# Nanobody mutations against a Corynebacterium molybdopterin biosynthesis protein

The target is a molybdopterin biosynthesis protein from Corynebacterium, possibly a single domain of it.

Target sequence: MIGPENCNSVSEPIAYVIILAGGRSSRMGYDKAQVMVDGRRLIDLCLESIASVHAHPIVVSGQDLQLTAAVTQVMEEPAFGGPVAGIAAGMRCCDTKAGLIGVIAVDAPRSGNYLNQLRRVVLTHPEVGVAHAVVEGYDQPLLAVWRYEALTQALHALGSPRNVAAKRLLRSATTPVIAVPVDSSARDYDTVAELSALGRVRLR

Starting nanobody, numbered sequentially along the chain: QVQLVESGGGLVQPRGSLRLSCAASGFTFDLYSMSWYRQAPGKEREMVSTILLKTGDTNYSDSVKGRFTISRDNAKNTVYLHMNSLKPEDTAVYYCNAYSTTERPWGQGTQVTVSS

All structures and effects on binding here are computed predictions, presumably reasonable ones, and none has been measured.

## The CDR loops and the target's strands and helix

Candidate 1 combines Y32R in CDR1 with T101G in CDR3. The binder's Y32 rests on the target's strand residues I178 and A179 and hydrogen bonds to the A179 backbone, while T101 only grazes target V177. Predicted binding after these mutations is greatly reduced. No reliable complex emerges, so there are no new contacts to read. A charged arginine may suit this nonpolar patch poorly, but glycine could also loosen CDR3.

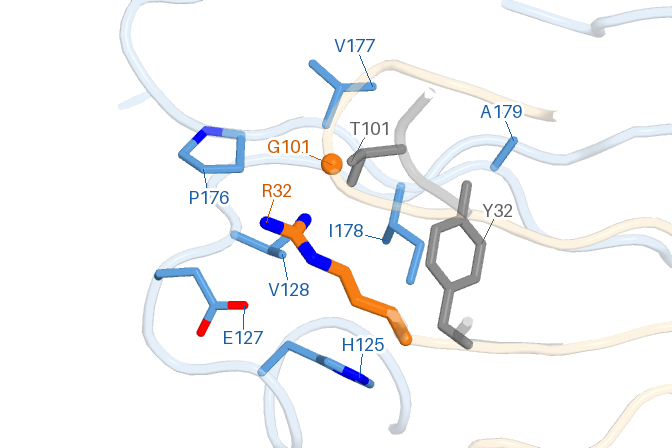
Y32R and T101G near target V177, I178 and A179, with old side chains in gray, new ones in orange and target residues in blue. The close-ups each come from a single predicted structure, whose polar contacts are dashed; the text follows the consensus of the predictions, so the two can differ.

Candidate 2 again starts from the original design, pairing Y32R with D57S. In CDR2, D57 lies against the target's helix residues Q117 and R120 and forms a salt bridge with R120. With both mutations present, predicted binding appears sharply diminished, and the binder's placement is uncertain. Serine cannot keep the charge pair, but with Y32R also present, its share of the loss is unknown.

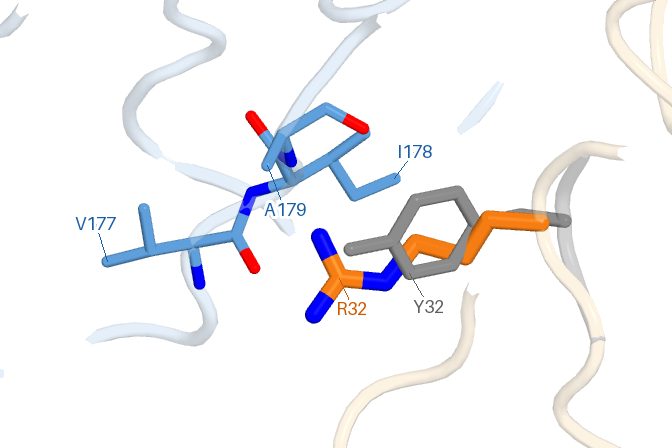
Y32R, overlaid on the earlier design's pose, beside target V177, I178 and A179.

Candidate 3 carries D57E and T101A, lengthening the acid that pairs with target R120 and trimming the residue that brushes V177. The model estimates that these mutations diminish binding. E57 keeps the salt bridge but loses its packing on the helix, and A101 still skims V177. Binder D62 gains a backbone hydrogen bond with target D183, while Y32 leaves A179 and N59 leaves V182. The longer acid may nudge the whole binder out of position.

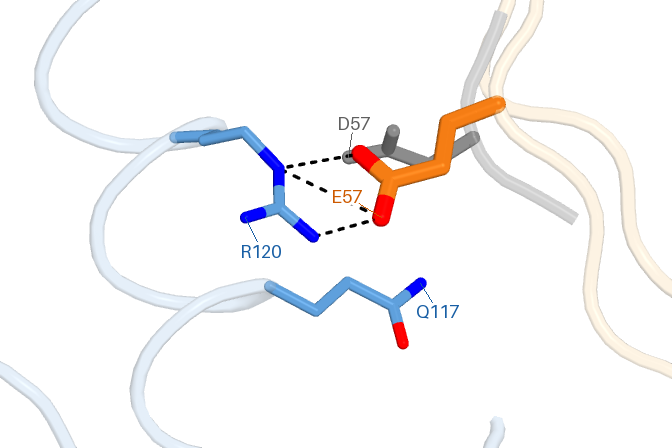
D57E beside target Q117 and R120.

Candidate 4 is T55V alone. This CDR2 threonine sits against T124 on the target's helix. With T55V, the binder likely ranks far below the best design so far, still the starting one, and it finds no dependable pose. Valine is nearly the same shape as threonine but has a methyl in place of the hydroxyl, which suggests that the position needs a polar group.

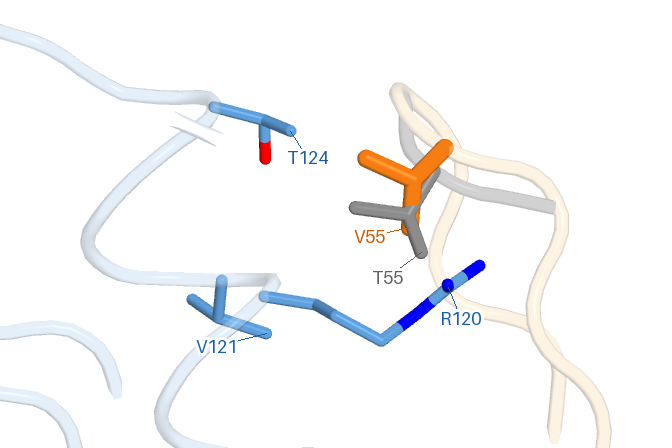
T55V, overlaid on the earlier design's pose, near target R120, V121 and T124.

Candidate 5 joins D57H with Y99D. D57 is the partner of target R120, and Y99 in CDR3 covers the target's strand residues V134, A179 and P181. This mutant is expected to bind much less avidly than the best design so far, and its orientation is unresolved. Histidine removes the negative charge beside R120, and aspartate puts a charge where a ring covers nonpolar surface. Either could account for the result.

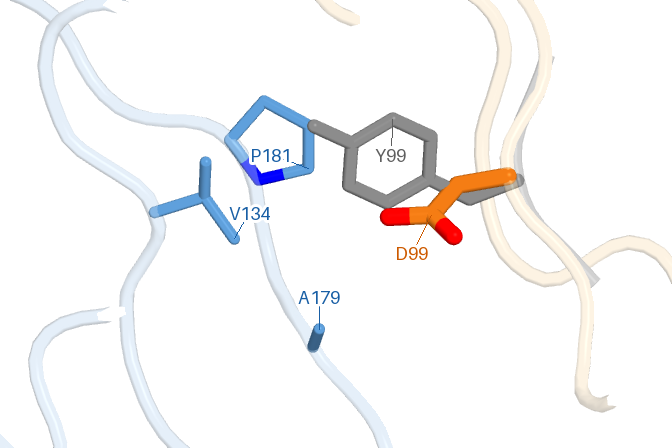
Y99D, overlaid on the earlier design's pose, facing target V134, A179 and P181.

Candidate 6 brings T50E and N59K into CDR2. T50 leans on target P181, while N59 hydrogen bonds to Q117 and the P181 backbone and touches V182. Computed binding after these mutations falls steeply, with no trustworthy arrangement of the two chains. Both replacements are longer and charged, and they may not fit where compact, neutral residues approach the target's backbone.

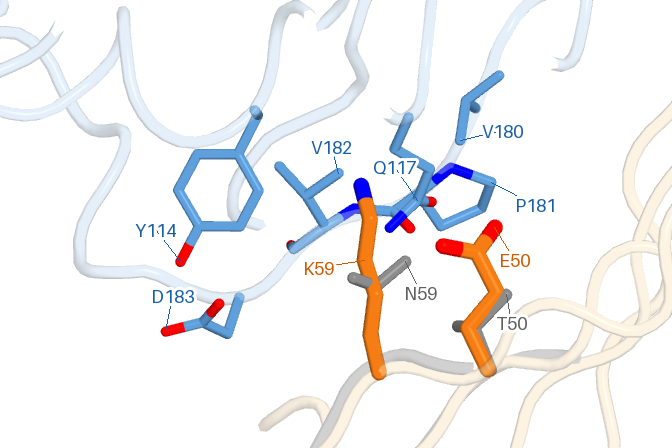
N59K and T50E, overlaid on the earlier design's pose, near target Q117, P181, V182 and D183.

Candidate 7 combines S33N with Y99F. S33 in CDR1 is only just in reach of target P181, and Y99 lies across V134, A179 and P181. In their presence, modelled binding appears greatly weakened, and no convincing complex forms. Phenylalanine keeps the ring, so the known contacts do not readily explain this. The missing hydroxyl or the added bulk at position 33 could matter.

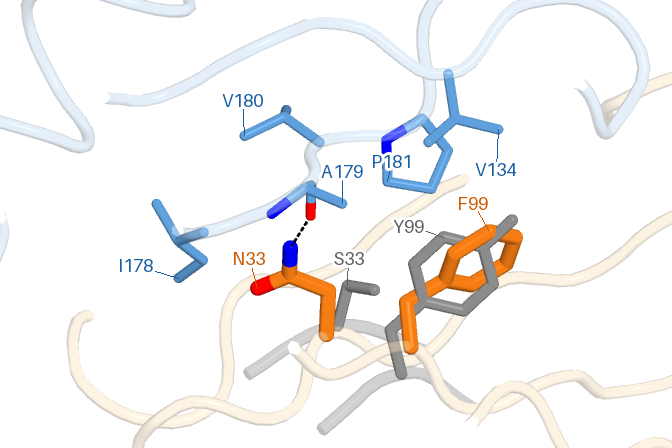
Y99F and S33N near target V134, A179 and P181.

Candidate 8 is D57E by itself, changing only the acid that lies against target Q117 and R120. The model estimates that it lowers binding. E57 keeps both packing and a salt bridge with R120 but no longer rests on Q117. Binder L52 shifts from Q117 and V180 to V121, Y32 loses its packing on A179, and D62 again gains the backbone hydrogen bond with D183. D57E is thus enough to cause a loss without T101A, and side-chain length seems to matter as well as charge.

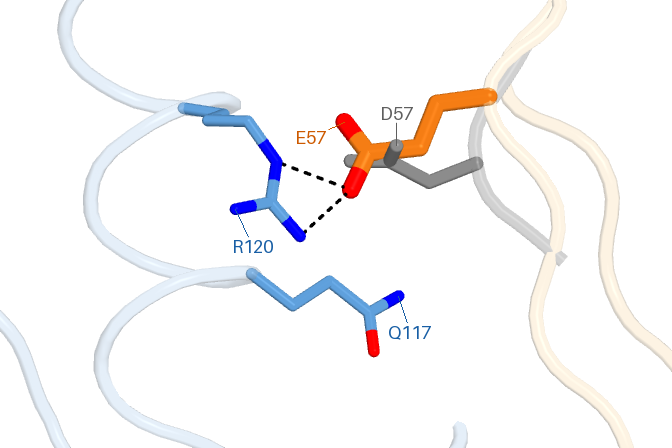
D57E with target Q117 and R120.

Candidate 9 pairs Y32F with K54N. Y32 contacts target I178 and A179, while K54 in CDR2 hydrogen bonds to the T124 backbone and lies along H125, just past the helix. With these mutations, the binder likely ranks well below the best design so far, and it has no settled position. Phenylalanine lacks the tyrosine hydroxyl, and asparagine lacks lysine's reach and charge. This pair alone cannot show which change matters.

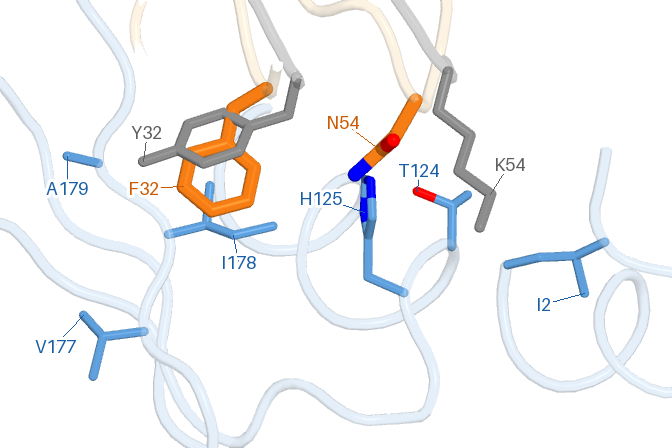
Y32F and K54N, overlaid on the earlier design's pose, near target T124, H125, I178 and A179.

Candidate 10 carries Y32Q and N59S, replacing the ring on target I178 and A179 and the amide that bonds to Q117 and the P181 backbone. The mutant is predicted to bind far less avidly than the best design so far, and no pose is credible. Glutamine offers less nonpolar surface and serine may be too short for those hydrogen bonds, so both are plausible causes.

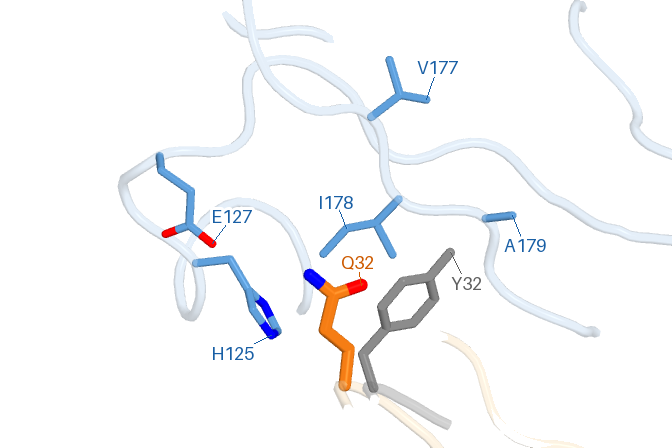
Y32Q near target H125, I178 and A179.

## Around target T124, H125 and P181

Candidate 11 combines S35N with T55S. S35 in CDR1 makes only glancing contact with target P181, and T55 rests on T124. Predicted binding after these mutations is improved. N35 remains at the fringe of P181, and S55 stays on T124. Binder M47 now packs on P181, L52 on V121 and N59 on Q117, while the packing of Y32 on A179, T50 on P181 and L52 on Q117 is lost. The binder seems to settle differently, though neither mutation can be credited alone. Serine keeps the hydroxyl that valine lacks, consistent with a polar preference at position 55. Both mutations carry forward.

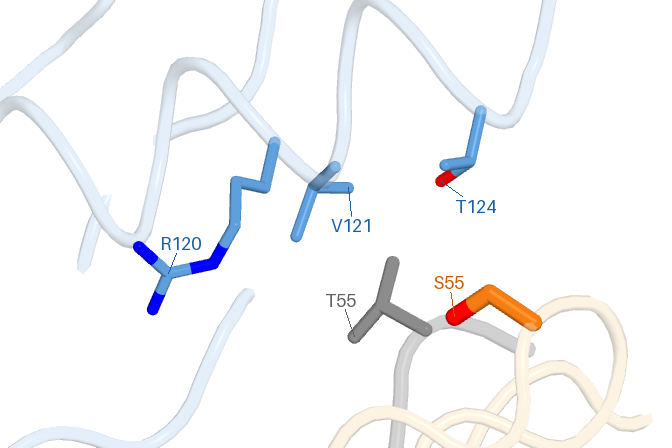
T55S near target R120, V121 and T124.

Candidate 12 adds L52H to that design, in which the CDR2 leucine sits on target V121. In the presence of L52H, predicted binding appears enhanced. H52 keeps the V121 contact and also packs against H125 and hydrogen bonds to it, while binder K54 gains packing on T124 and H125. Histidine probably suits this spot because its ring can cover a nonpolar residue and also offer a nitrogen to a polar neighbor. This becomes the best design so far.

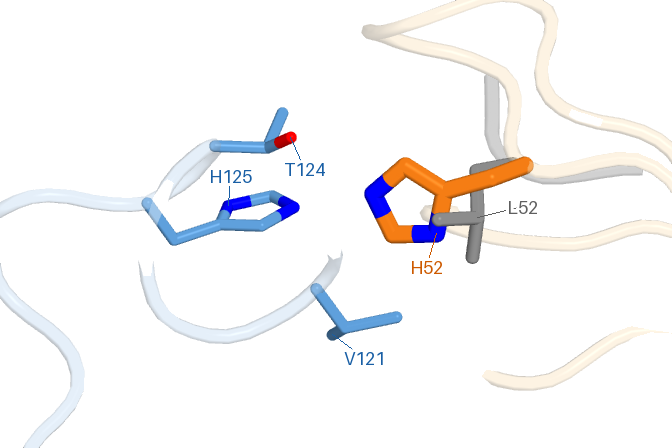
L52H beside target V121, T124 and H125.

Candidate 13 introduces Y32M and Y99P. Y32 now rests on target I178 and bonds to the A179 backbone, and Y99 still covers V134, A179 and P181. The model estimates that this pair severely diminishes binding, and it cannot place the binder with confidence. Both aromatic rings leave the strand surface at once, and proline may also distort CDR3.

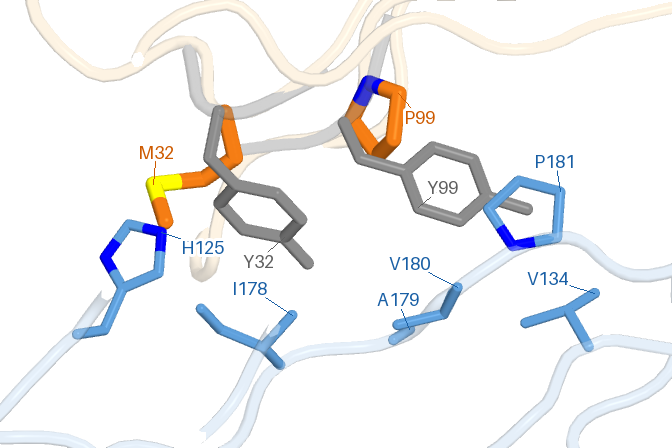
Y99P and Y32M, overlaid on the earlier design's pose, near target V134, I178, A179 and P181.

Candidate 14 is K54L alone. The lysine lies against target T124 and H125 and hydrogen bonds to the T124 backbone. With K54L, the binder likely ranks far below the best design so far, with no reliable docking arrangement. Nonpolar bulk is apparently not enough here. Lysine's length or its charged tip may suit the end of a helix, where backbone carbonyls are often exposed, and the same need could explain candidate 9.

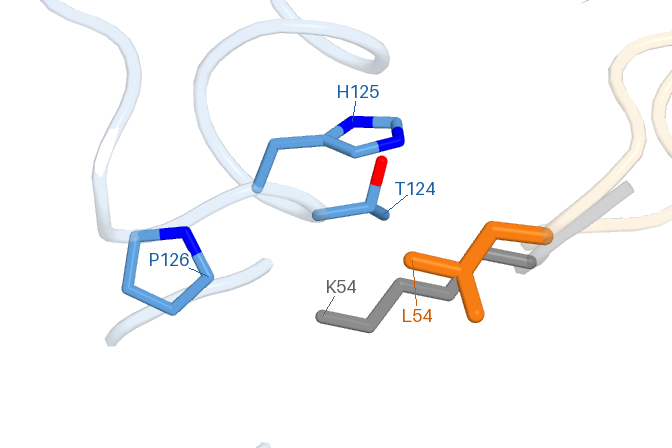
K54L near target T124, H125 and P126.

## The helix face and the edges of the site

Candidate 15 is N59D, which puts a charge on a binder residue now resting on target Q117. The mutant is expected to bind less avidly than the best design so far. D59 stays on Q117 and gains a salt bridge with R120, and binder Y32 reaches H125. However, H52 loses its V121 packing and its hydrogen bond to H125, and M47 leaves D183. A second acid drawn toward R120 may pull CDR2 out of place, costing more than the new charge pair provides.

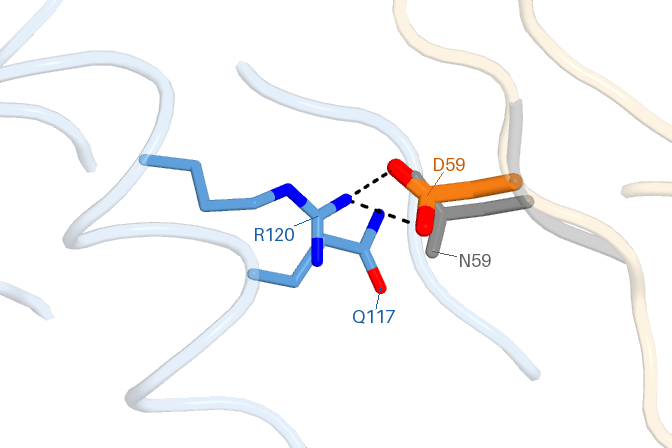
N59D beside target Q117 and R120.

Candidate 16 combines K54T with R104L. K54 contacts target T124 and H125, and R104 in CDR3 forms a salt bridge with the target's loop residue D139. Computed binding after these mutations is greatly reduced, and the complex is poorly defined. Leucine cannot pair with D139, but replacing K54 is already costly on its own in candidate 14, so the importance of R104 stays open.

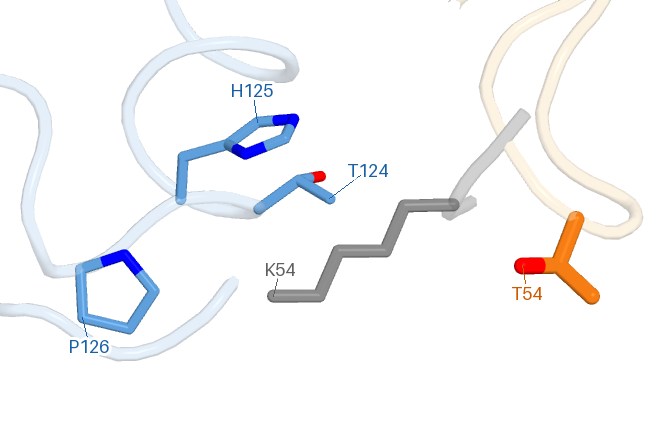
K54T, overlaid on the earlier design's pose, near target T124, H125 and P126.

Candidate 17 pairs Y32F with S55N. Y32 rests on target I178 and bonds to the A179 backbone, while S55 by now only brushes T124. With both present, predicted binding appears stronger. F32 gives up the hydrogen bond but packs on both H125 and I178, and N55 sits against T124. Binder T50 regains P181, D57 packs on R120, and N59 trades packing on Q117 for a hydrogen bond to it. H52 loses its packing on H125, and K54 its bond to the T124 backbone.

The gain may come from the ring's new seating, from a longer polar residue at position 55, or from both. The tyrosine hydroxyl is dispensable in this background, which points toward K54N as the problem in candidate 9, although the backgrounds differ. Both mutations are kept.

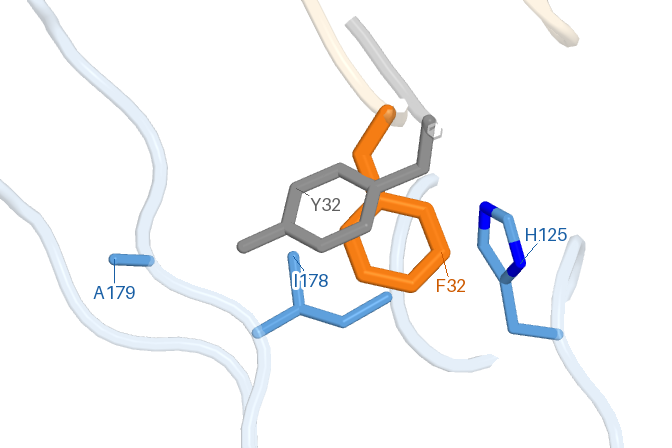
Y32F beside target H125, I178 and A179.

## The resulting design

Candidate 17 is the best overall. It differs from the start by Y32F, S35N, L52H and T55N, has a confidently modelled interface, and is predicted to bind far better than the starting nanobody.

Final sequence: QVQLVESGGGLVQPRGSLRLSCAASGFTFDLFSMNWYRQAPGKEREMVSTIHLKNGDTNYSDSVKGRFTISRDNAKNTVYLHMNSLKPEDTAVYYCNAYSTTERPWGQGTQVTVSS

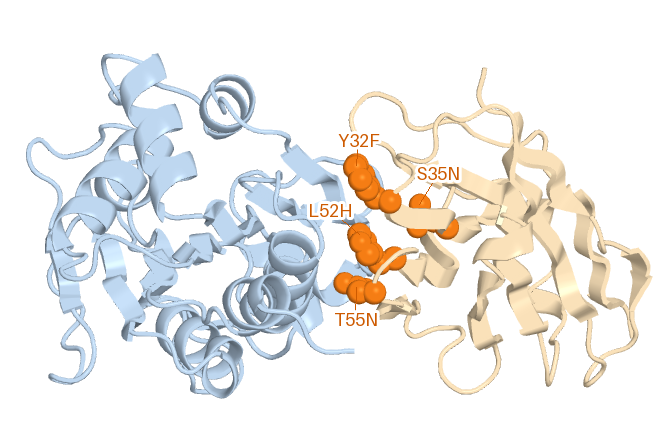
The whole final complex, with the target in pale blue, the binder in pale orange and the side chains that differ from the start as orange spheres.

## What this target wants from a binder

Against the target's strands, the predictions favor aromatic rings: phenylalanine at binder position 32 on I178 and neighboring H125, and tyrosine at 99 over V134, A179 and P181. Every candidate that removes either ring fares badly, as does the one with Y99F, though always alongside another mutation.

Along the helix, they favor a closely fitted, polar CDR2. That means histidine at 52 to meet target V121 and H125, lysine at 54 along T124 and H125, a small polar residue such as asparagine or serine at 55, and the short aspartate at 57 for R120. Neutral T50 and N59 complete this face, contacting P181 and Q117 respectively. Binder R104 pairs with target D139 and N35 is retained, but neither is tested alone.

The clearest changes to avoid are leucine at 54, valine at 55, glutamate at 57 and aspartate at 59, each of which lowers predicted binding by itself. Keeping or adding a salt bridge to R120 is not enough when neighboring contacts slip.